Q: What surface does this minibinder cover on its target, a bacterial peptidase C39 domain-containing protein?

A: A largely hydrophobic patch of strands, loops and helix faces, with polar and charged side chains around its rim. All structures and outcomes here are computed, with each effect inferred by comparing predicted interfaces, and none is measured.

Q: The target sequence is: MVVHDLDQYGKFRAYSNRNFSRGSFDMGVKLNVPMVTQQRQMSCWYASACMVAYFRQAGPRLGLPEKWKANNGIRISDFIKLAQAEGLKSVKSPATALTDQQLEVILRNCGPVWCAGMWDGLPHIVVLTGVENGKVFINDPSPSKREREETLAWFNQKLCNNIQGCMMYQPR

The starting binder is: DEEANNAEKSRGARMLLRIVRTSRSAEARRQALDLLEWARNVFLGNPGRFREELREIDEELAKAAQ

Predicted structure:
């Protein structure tokens, strides 16, 4: 089993056989991420950015203030702009589905992840907070959804993995 | 269950198209167009399956650009 770690640009680096017993990996990763619900219909991107920042310390600066003030949704062209404004980095998603192990490495090395997807059929931003035994744990800024448990298959089907910046995190 | 997932995305996009075409709120139409631009980029990852959705989205984005 090869365990990957992220470099300064969010890319995985391969590791050799360190602590590879499958029994010792079965606890997964669950991060304590403060729930922030969106205060405006189109502000899932802001609430999710707050959650990844609050995991580290105080909330993010309002990096796209005109969009927040106007209650504008984030466009895909704005993902990298938000990252620059808030000091976020991208996780480079593989072209194929992510595995339990890859998500564990991401969560342990990067913390919670701001994720763009069509989670319930519509474009939306949520925060990945954990993975365990084929399940993913999500903080959804939608007030009616909030903390969710979904399958790994669901996550891989809904993530917009063909869009740059679809997975972003706050560096340590 | 890939087709159920694709159908869900198609239904979402069609709801947004309906908002663009019928809503009296300029703000709601603008917000739906931003989400359609996002969905368009997702559908471009599987353009054969989403050909009709892409054609309709491109039509509405072009109208809005005038």
């Amino acid at each position: 089993m090869v365990v990957h770690d992220l470099d300064q640009y969010g890319k995985f680096r391969a590791y050799s056989n360190r602590n590879f017993s499958r029994g010792s990996f079965d606890m997964g990763v669950k991060l304590n991420v403060p729930m922030v619900t969106q205060q405006r219909q189109m502000s899932c991107w802001y609430a999710s950015a707050c959650m990844v920042a609050y995991f580290r310390q105080a909330g993010p600066r309002l990096g796209l203030p005109e969009k927040w003030k106007a209650n504008n949704g984030i466009r895909i062209s704005d993902f990298i702009k938000l990252a620059q404004a808030e000091g976020l980095k991208s996780v480079k998603s593989p072209a194929t589905a992510l595995t339990d192990q890859q998500l564990e490495v991401i969560l342990r090395n990067c913390g919670p992840v701001w994720c763009a997807g069509m989670w319930d059929g519509l474009p939306h931003i949520v925060v990945l907070t954990g993975v365990e035994n084929g399940k993913v744990f999500i903080n959804d800024p939608s007030p009616s959804k909030r903390e969710r448990e979904e399958t790994l298959a669901w996550f891989n089907q809904k993530l917009c993995n063909n869009i740059q910046g679809c997975m972003m995190y706050q560096p340590r | 269950d890939e087709e159920a997932n694709n159908a869900e995305k198609s239904r979402g996009a069609r709801m947004l198209l309906r908002i663009v075409r019928t809503s009296r709120s300029a703000e709601a139409r603008r917000q739906a167009l931003d989400l359609l631009e996002w969905a368009r980029n997702v559908f471009l990852g599987n353009p054969g399956r989403f050909r009709e959705e892409l054609r309709e989205i491109d039509e509405e984005l072009a109208k809005a650009a005038q």

How do they meet?

A: In the binder's first helix, Asn5, Glu8 and Lys9 lie along the target's Met118 to Gly121 loop and its Gln157 and Lys158, while Leu16 touches target Leu122. The second helix sets Trp38 among the target's Ile76, Phe79, Pro123 and neighbours. Each step is compared with the baseline, the best design up to that point.

Q: How would you describe the impact of Lys9Met, in the first helix, on binding?

A: Positive, by prediction, and it enters the baseline. Lys9 packs on target Met118 and hydrogen bonds to the Gln157 backbone. Methionine gives up that bond but packs on both Met118 and Lys158, while binder Glu2 and Asn6 pick up bonds to Gln157. An uncharged chain plausibly sits better between a methionine and a lysine.

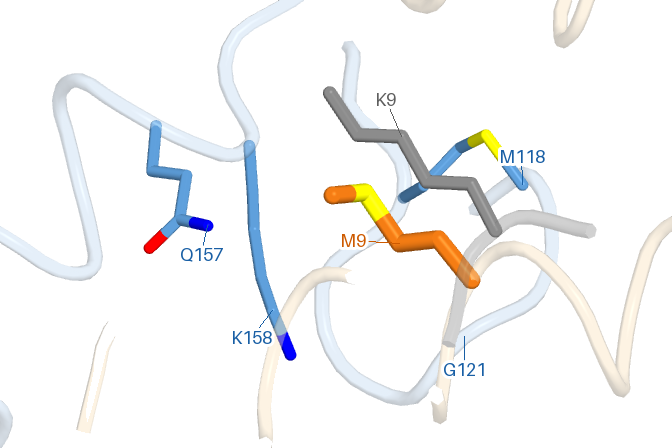
Lys9Met beside Met118, Gln157 and Lys158, with the old side chain gray, the new one orange and target residues blue. In every panel, a dashed line is a polar contact in that particular model; the text follows the consensus of the predictions, so the two can differ.

Q: Is Trp38Gln a gain or a loss for binding?

A: A large predicted loss, with no reliable placement of the binder. Tryptophan fills a pocket lined by the target's Ile74, Ile76, Phe79, Pro123, Ile125 and Cys160. Smaller, polar glutamine presumably cannot replace that broad hydrophobic surface.

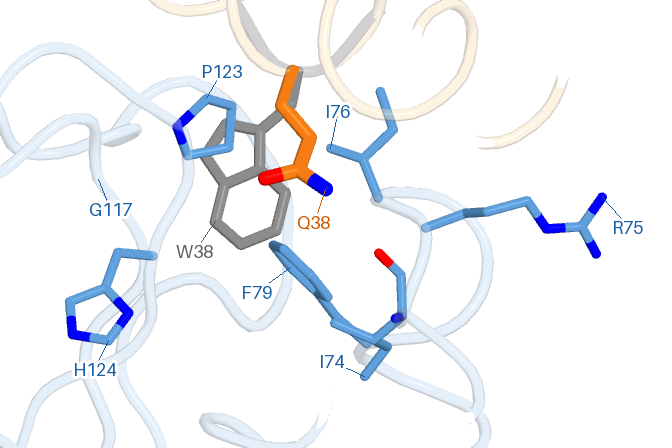
Trp38Gln, laid onto the earlier pose, near target Ile76, Phe79 and Pro123.

Q: Summarise the consequence of Glu2Phe, Leu16Lys, Val42Ile and Phe43Met.

A: Greatly reduced binding is expected, and the pose is uncertain. In the baseline, Glu2 bonds to target Gln157, Leu16 touches Leu122, and Val42 and Phe43 rest on Met118. Putting a charge against Leu122 may be costly, but no substitution is isolated.

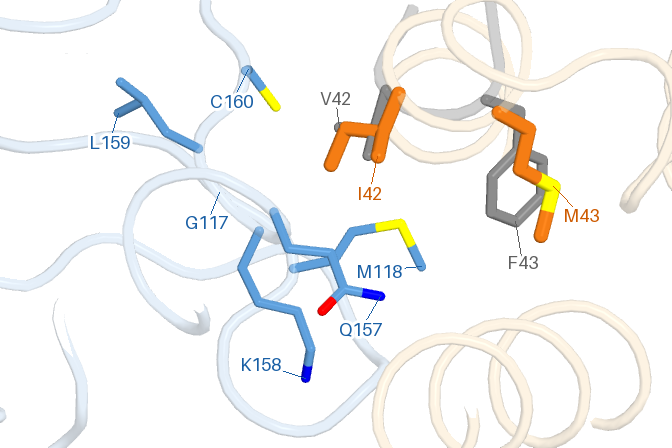
Val42Ile and Phe43Met near target Met118 and Cys160.

Q: Do Glu2His, Asn5Trp, Glu8Tyr and Leu44Tyr weaken or strengthen the grip?

A: They weaken it severely in the model, leaving no trustworthy pose. Leu44 only grazes the target, but Glu2 and Asn5 bond to its Gln157, and Glu8 forms a salt bridge with its Lys158. Aromatic rings may suit this polar rim poorly, and tyrosine cannot supply the negative charge.

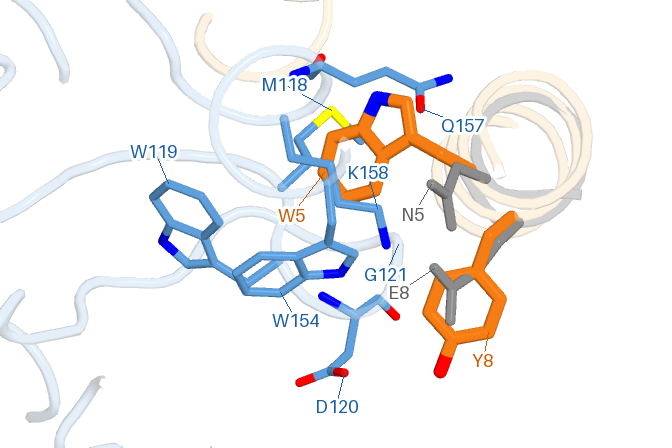
Glu8Tyr and Asn5Trp, laid onto the earlier pose, near target Asp120, Gln157 and Lys158.

Q: With Glu2Tyr, Glu8His, Leu16Phe and Trp38Phe, is binding more or less avid?

A: Much less avid, as modelled. Tyr2 and Phe16 add packing, but His8 trades the Lys158 salt bridge for a bond to the target's Asp120 backbone. Phe38 stays in the pocket yet no longer reaches Ile74, His124 or Ile125. The missing charge and smaller ring are both plausible causes.

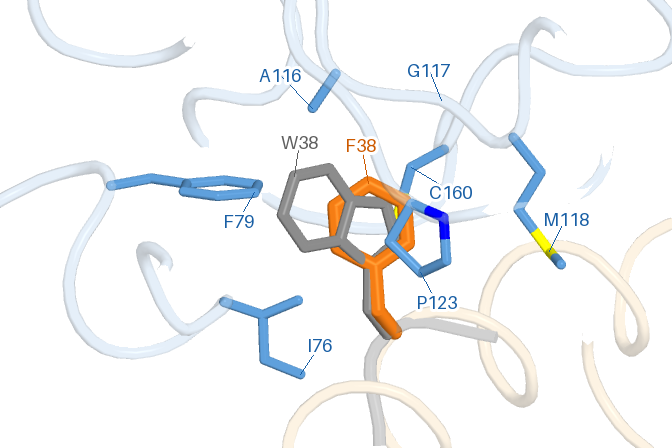
Trp38Phe among target Ile76, Phe79, Pro123 and Cys160.

Q: Gain, loss or no change from Asn5Asp, Gln31Asn, Leu35Met and Asn41Val?

A: A predicted gain, and all four join the baseline. Asp5 trades a hydrogen bond to target Gln157 for a salt bridge with Lys158. Val41 drops a backbone bond to Asn162 but packs on Cys160 as well as Ile163. Met35 touches Pro123 as leucine does, and position 31 still has no stable contact. Charge pairing and added hydrophobic packing could both help, though their shares are unknown.

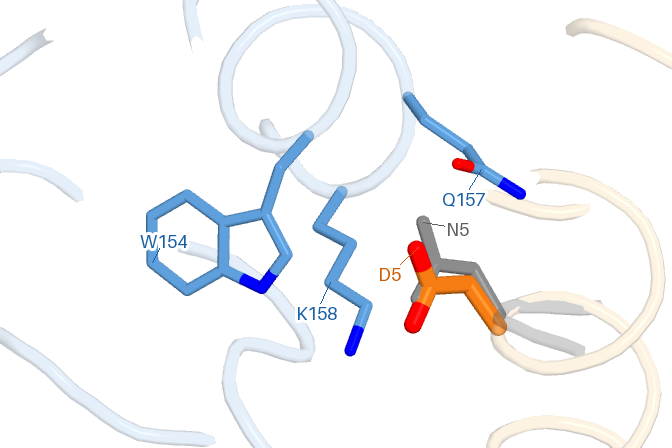
Asn5Asp beside target Trp154, Gln157 and Lys158.

Q: What impact do Asp5Leu, Asn6Gln, Val41Ile and Val42Trp have?

A: Negligible, according to the prediction, so the baseline stays. Leu5 loses the salt bridge to target Lys158, and Gln6 the bond to Gln157. In the second helix, Ile41 shifts from Cys160 toward Ile76 and Asn162, while Trp42 keeps valine's packing and bonds to the Gln157 backbone. These changes may roughly cancel.

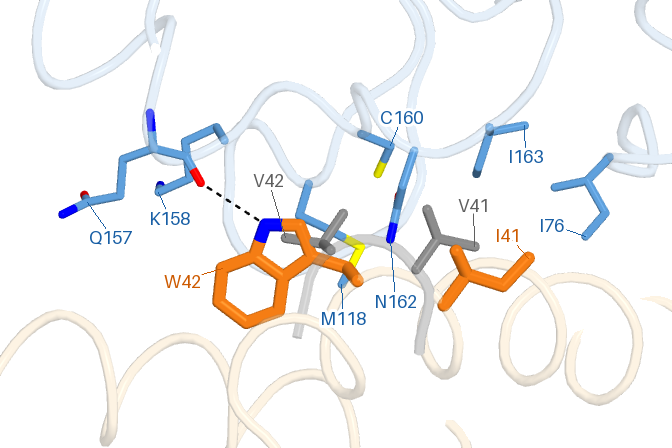
Val42Trp and Val41Ile near target Ile76, Met118, Gln157 and Ile163.

Q: Does Leu16Trp count as a gain or a loss?

A: Seemingly a loss in predicted binding. Tryptophan extends leucine's contact with target Leu122 to Met118 and Pro123, but binder Glu8 loses its Lys158 salt bridge and its packing on Asp120. The bulky ring may nudge the first helix out of position, so touching more of the target need not help.

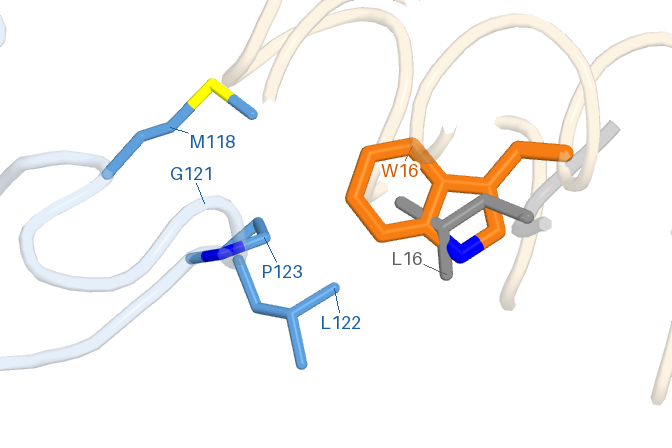
Leu16Trp against target Met118, Leu122 and Pro123.

Q: What follows from Glu8Asp, Ala13Gly, Leu16Pro and Phe43Tyr?

A: Sharply reduced binding is predicted. Asp8 still pairs with target Lys158, though Asp5 no longer does. Gly13, like alanine, only brushes Gly121, while Pro16 and Tyr43 nearly lose Leu122 and Met118 respectively. Glycine and proline also tend to destabilise helices, which could compound the thinner packing.

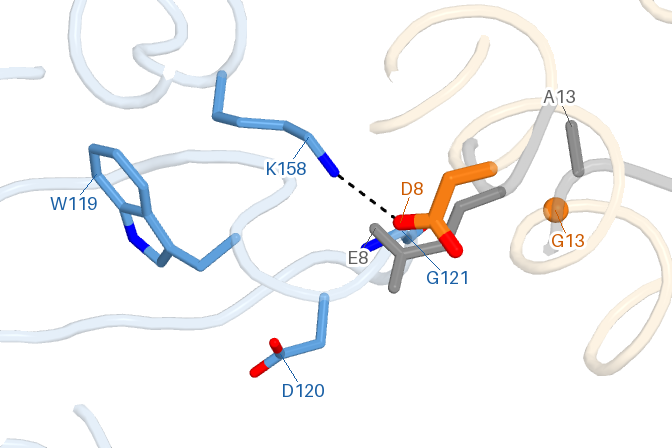
Glu8Asp and Ala13Gly near target Asp120, Gly121 and Lys158.

Q: Is the grip stronger or weaker with Glu2Val, Met9Leu, Ala13Pro and Asp34Met?

A: Far weaker, the model suggests. Val2 loses target Gln157, and Leu9 keeps Met118 without methionine's reach to Gln157 and Lys158. Met34 moves from Arg75 to Gly73, although binder Glu37 now pairs with Arg75. Pro13 touches Met118 but may distort the first helix, whose Asp5 salt bridge and Asn6 hydrogen bond both disappear.

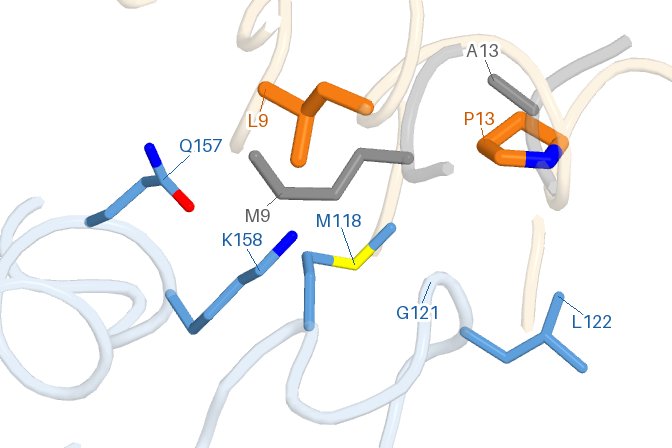
Met9Leu and Ala13Pro near target Met118, Gln157 and Lys158.

Q: How avidly does the variant with Glu8Gln, Asn31Tyr, Trp38Gln and Ala39Ile bind?

A: Far less avidly than the baseline, by prediction, with no dependable pose. It removes the tryptophan, which in this baseline also bonds to the target's Gly117 backbone. Trp38Gln alone is very damaging earlier, so this says little about neutralising Glu8, enlarging Ala39 against Met118 or changing the loosely placed Asn31.

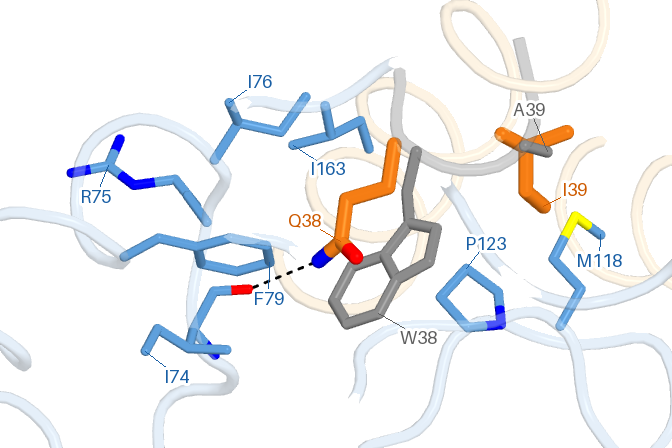
Trp38Gln and Ala39Ile near target Ile76, Phe79, Met118 and Pro123.

Q: Gain, loss or no change from Asp5Gln, Asn6Val, Val42Ile and Phe43Leu?

A: A large computed loss. Gln5 offers target Lys158 a hydrogen bond in place of a salt bridge, Val6 cannot make asparagine's bond to Gln157, and Leu43 hardly reaches Met118. Ile42 adds contact with Gly117, while Trp38 loses its bond there. Several weakened contacts probably add up.

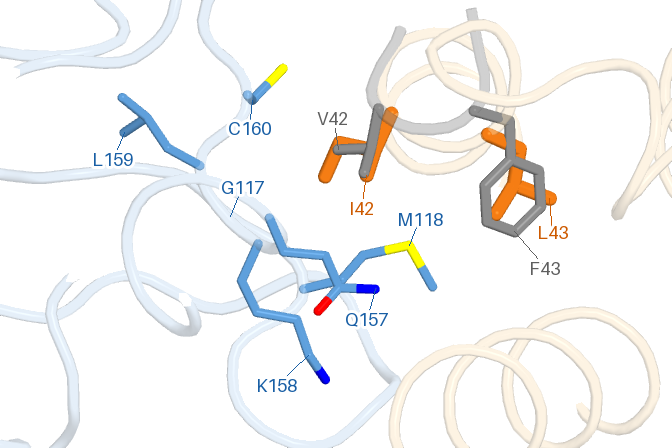
Val42Ile and Phe43Leu near target Gly117, Met118 and Cys160.

Q: How do Glu2Val, Asn31Asp, Glu37Leu and Ala39Met affect binding?

A: Very negatively, the prediction indicates. Asp31 picks up target Met42, Leu37 loses a marginal touch on Ile76, and Met39 spreads from Met118 to Leu122 and Pro123. Meanwhile Val2, Asn6 and Met9 lose their hold on Gln157. Extra bulk at position 39 may lever the first helix away, but it is not tested alone.

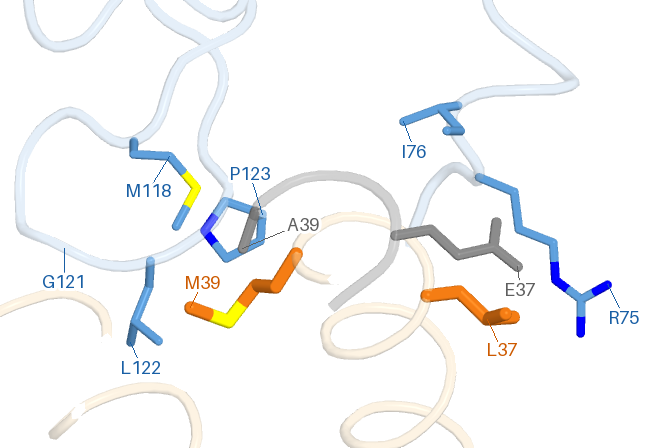
Ala39Met and Glu37Leu near target Ile76, Met118, Leu122 and Pro123.

Q: Is Glu8Asp by itself a gain or a loss?

A: Apparently a loss in modelled binding. Aspartate keeps the salt bridge to target Lys158, avoids the like charge of Asp120 and bonds to the Gly121 backbone. However, it loses glutamate's packing on that loop, and binder Asp5 loses its own salt bridge. Side-chain length seems to matter as well as charge.

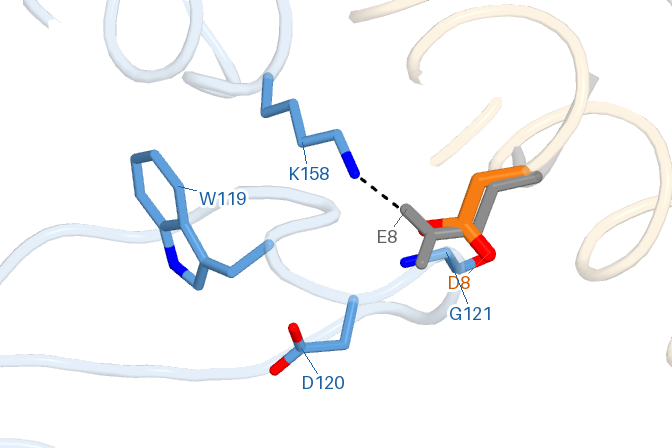
Glu8Asp beside target Asp120, Gly121 and Lys158.

Q: Summarise the effect of Asn6Ser, Glu8Gln, Met35Ala and Val42Leu.

A: Reduced binding is expected. Ser6, Ala35 and Leu42 keep their predecessors' target partners, and Gln8 still packs on Asp120 and Gly121. But Gln8 only hydrogen bonds to Lys158, and Asp5 also loses its salt bridge. Leaving that lysine unpaired is one possible cause; the loss of Trp38's bond to Gly117 is another.

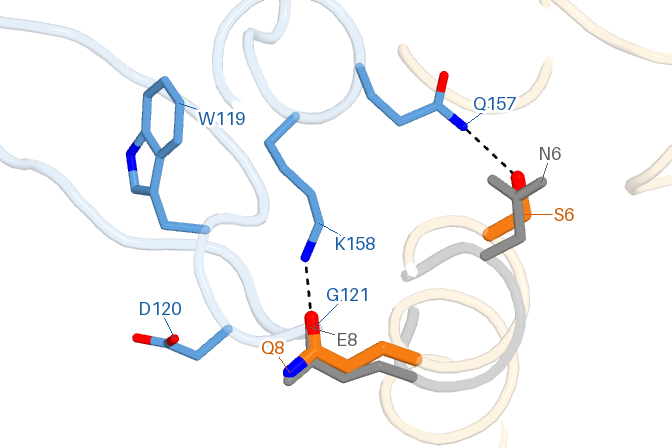
Glu8Gln and Asn6Ser near target Asp120, Gln157 and Lys158.

Q: Do Glu2Asp, Gly12Asn, Leu16Arg and Val42Ile strengthen or weaken the grip?

A: They are predicted to weaken it greatly, and no convincing pose emerges. Glu2 and Val42 change conservatively. Gly12, however, skims target Gly121 and Leu122, where a side chain might not fit, and Arg16 replaces a hydrophobic partner of Leu122 with a charge. Both explanations remain conjecture.

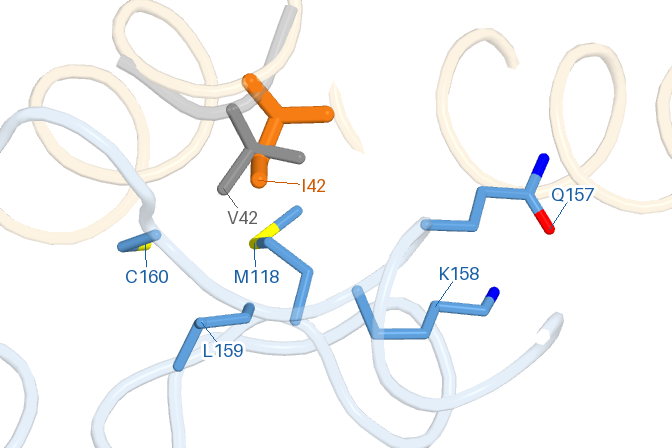
Val42Ile near target Met118, Lys158 and Cys160.

Q: Does Asn6Asp bind more or less avidly than the baseline?

A: Less avidly, as computed. Aspartate retains the hydrogen bond to target Gln157, and the only contact lost is the distant one between binder Trp38 and the Gly117 backbone. The local contacts do not explain this result, though the added charge lands in an already acidic stretch of the binder.

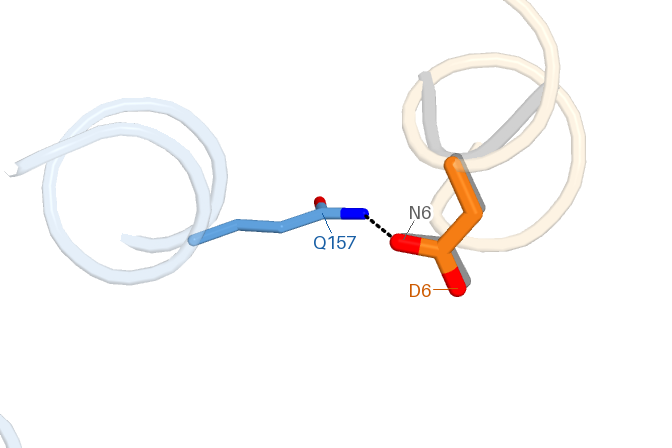
Asn6Asp beside target Gln157.

Q: Gain, loss or no change from Asp5Leu, Glu8Met, Asp34Glu and Ala39Gly?

A: A heavy predicted loss, with the binder's position unresolved. Both acidic partners of target Lys158 disappear, the side chain facing Arg75 lengthens, and the methyl group against Met118 goes. Asp5Leu appears in an earlier neutral combination that keeps Glu8, so removing both charges may be the problem.

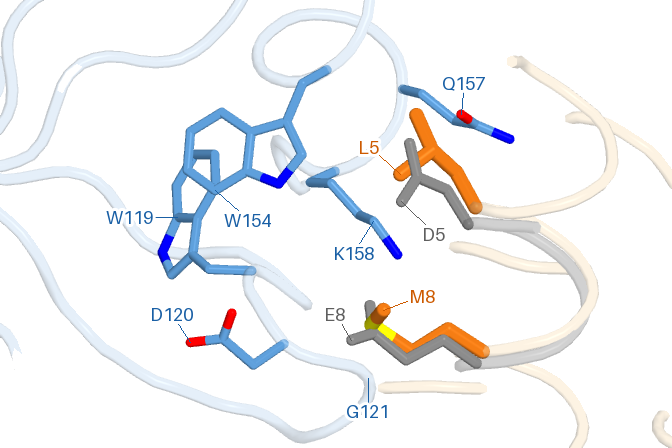
Glu8Met and Asp5Leu near target Asp120, Gln157 and Lys158.

Q: Which design is best overall?

A: The one carrying Asn5Asp, Lys9Met, Gln31Asn, Leu35Met and Asn41Val. It is predicted to bind far better than the start, with a confidently modelled interface.

Its sequence is: DEEADNAEMSRGARMLLRIVRTSRSAEARRNALDMLEWARVVFLGNPGRFREELREIDEELAKAAQ

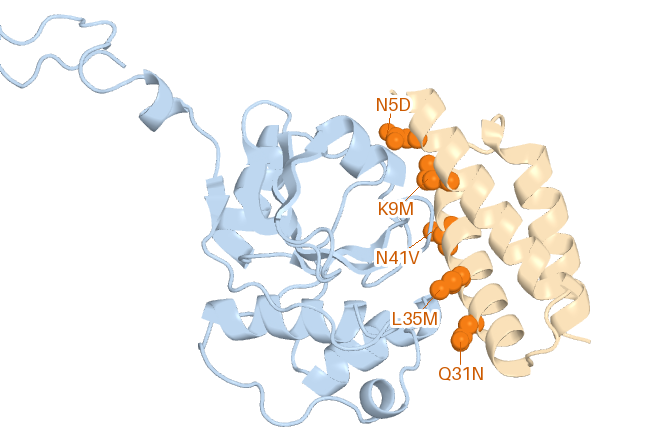
The whole final complex, with the target pale blue, the binder pale orange and side chains that differ from the start as orange spheres.

Q: What does this target want from a binder?

A: The predictions favor tryptophan at binder position 38, filling the target's pocket around Ile76, Phe79 and Pro123. Around it they favor hydrophobic side chains: Met35 on Pro123, a small Ala39 and Phe43 on Met118, and Val41 and Val42 by Cys160, although that pair can be enlarged in one neutral combination.

Along the first helix, they favor Met9 between the target's Met118 and Lys158, Asp5 and the longer Glu8 paired with Lys158, Glu2 and a neutral Asn6 bonded to Gln157, and Leu16 on Leu122.

They disfavor glutamine at 38, tryptophan at 16, and aspartate at 6 or 8. Less certainly, since the evidence comes from combined substitutions, they argue against proline in the first helix, a charge at 16, and leaving the target's Lys158 without an acidic partner.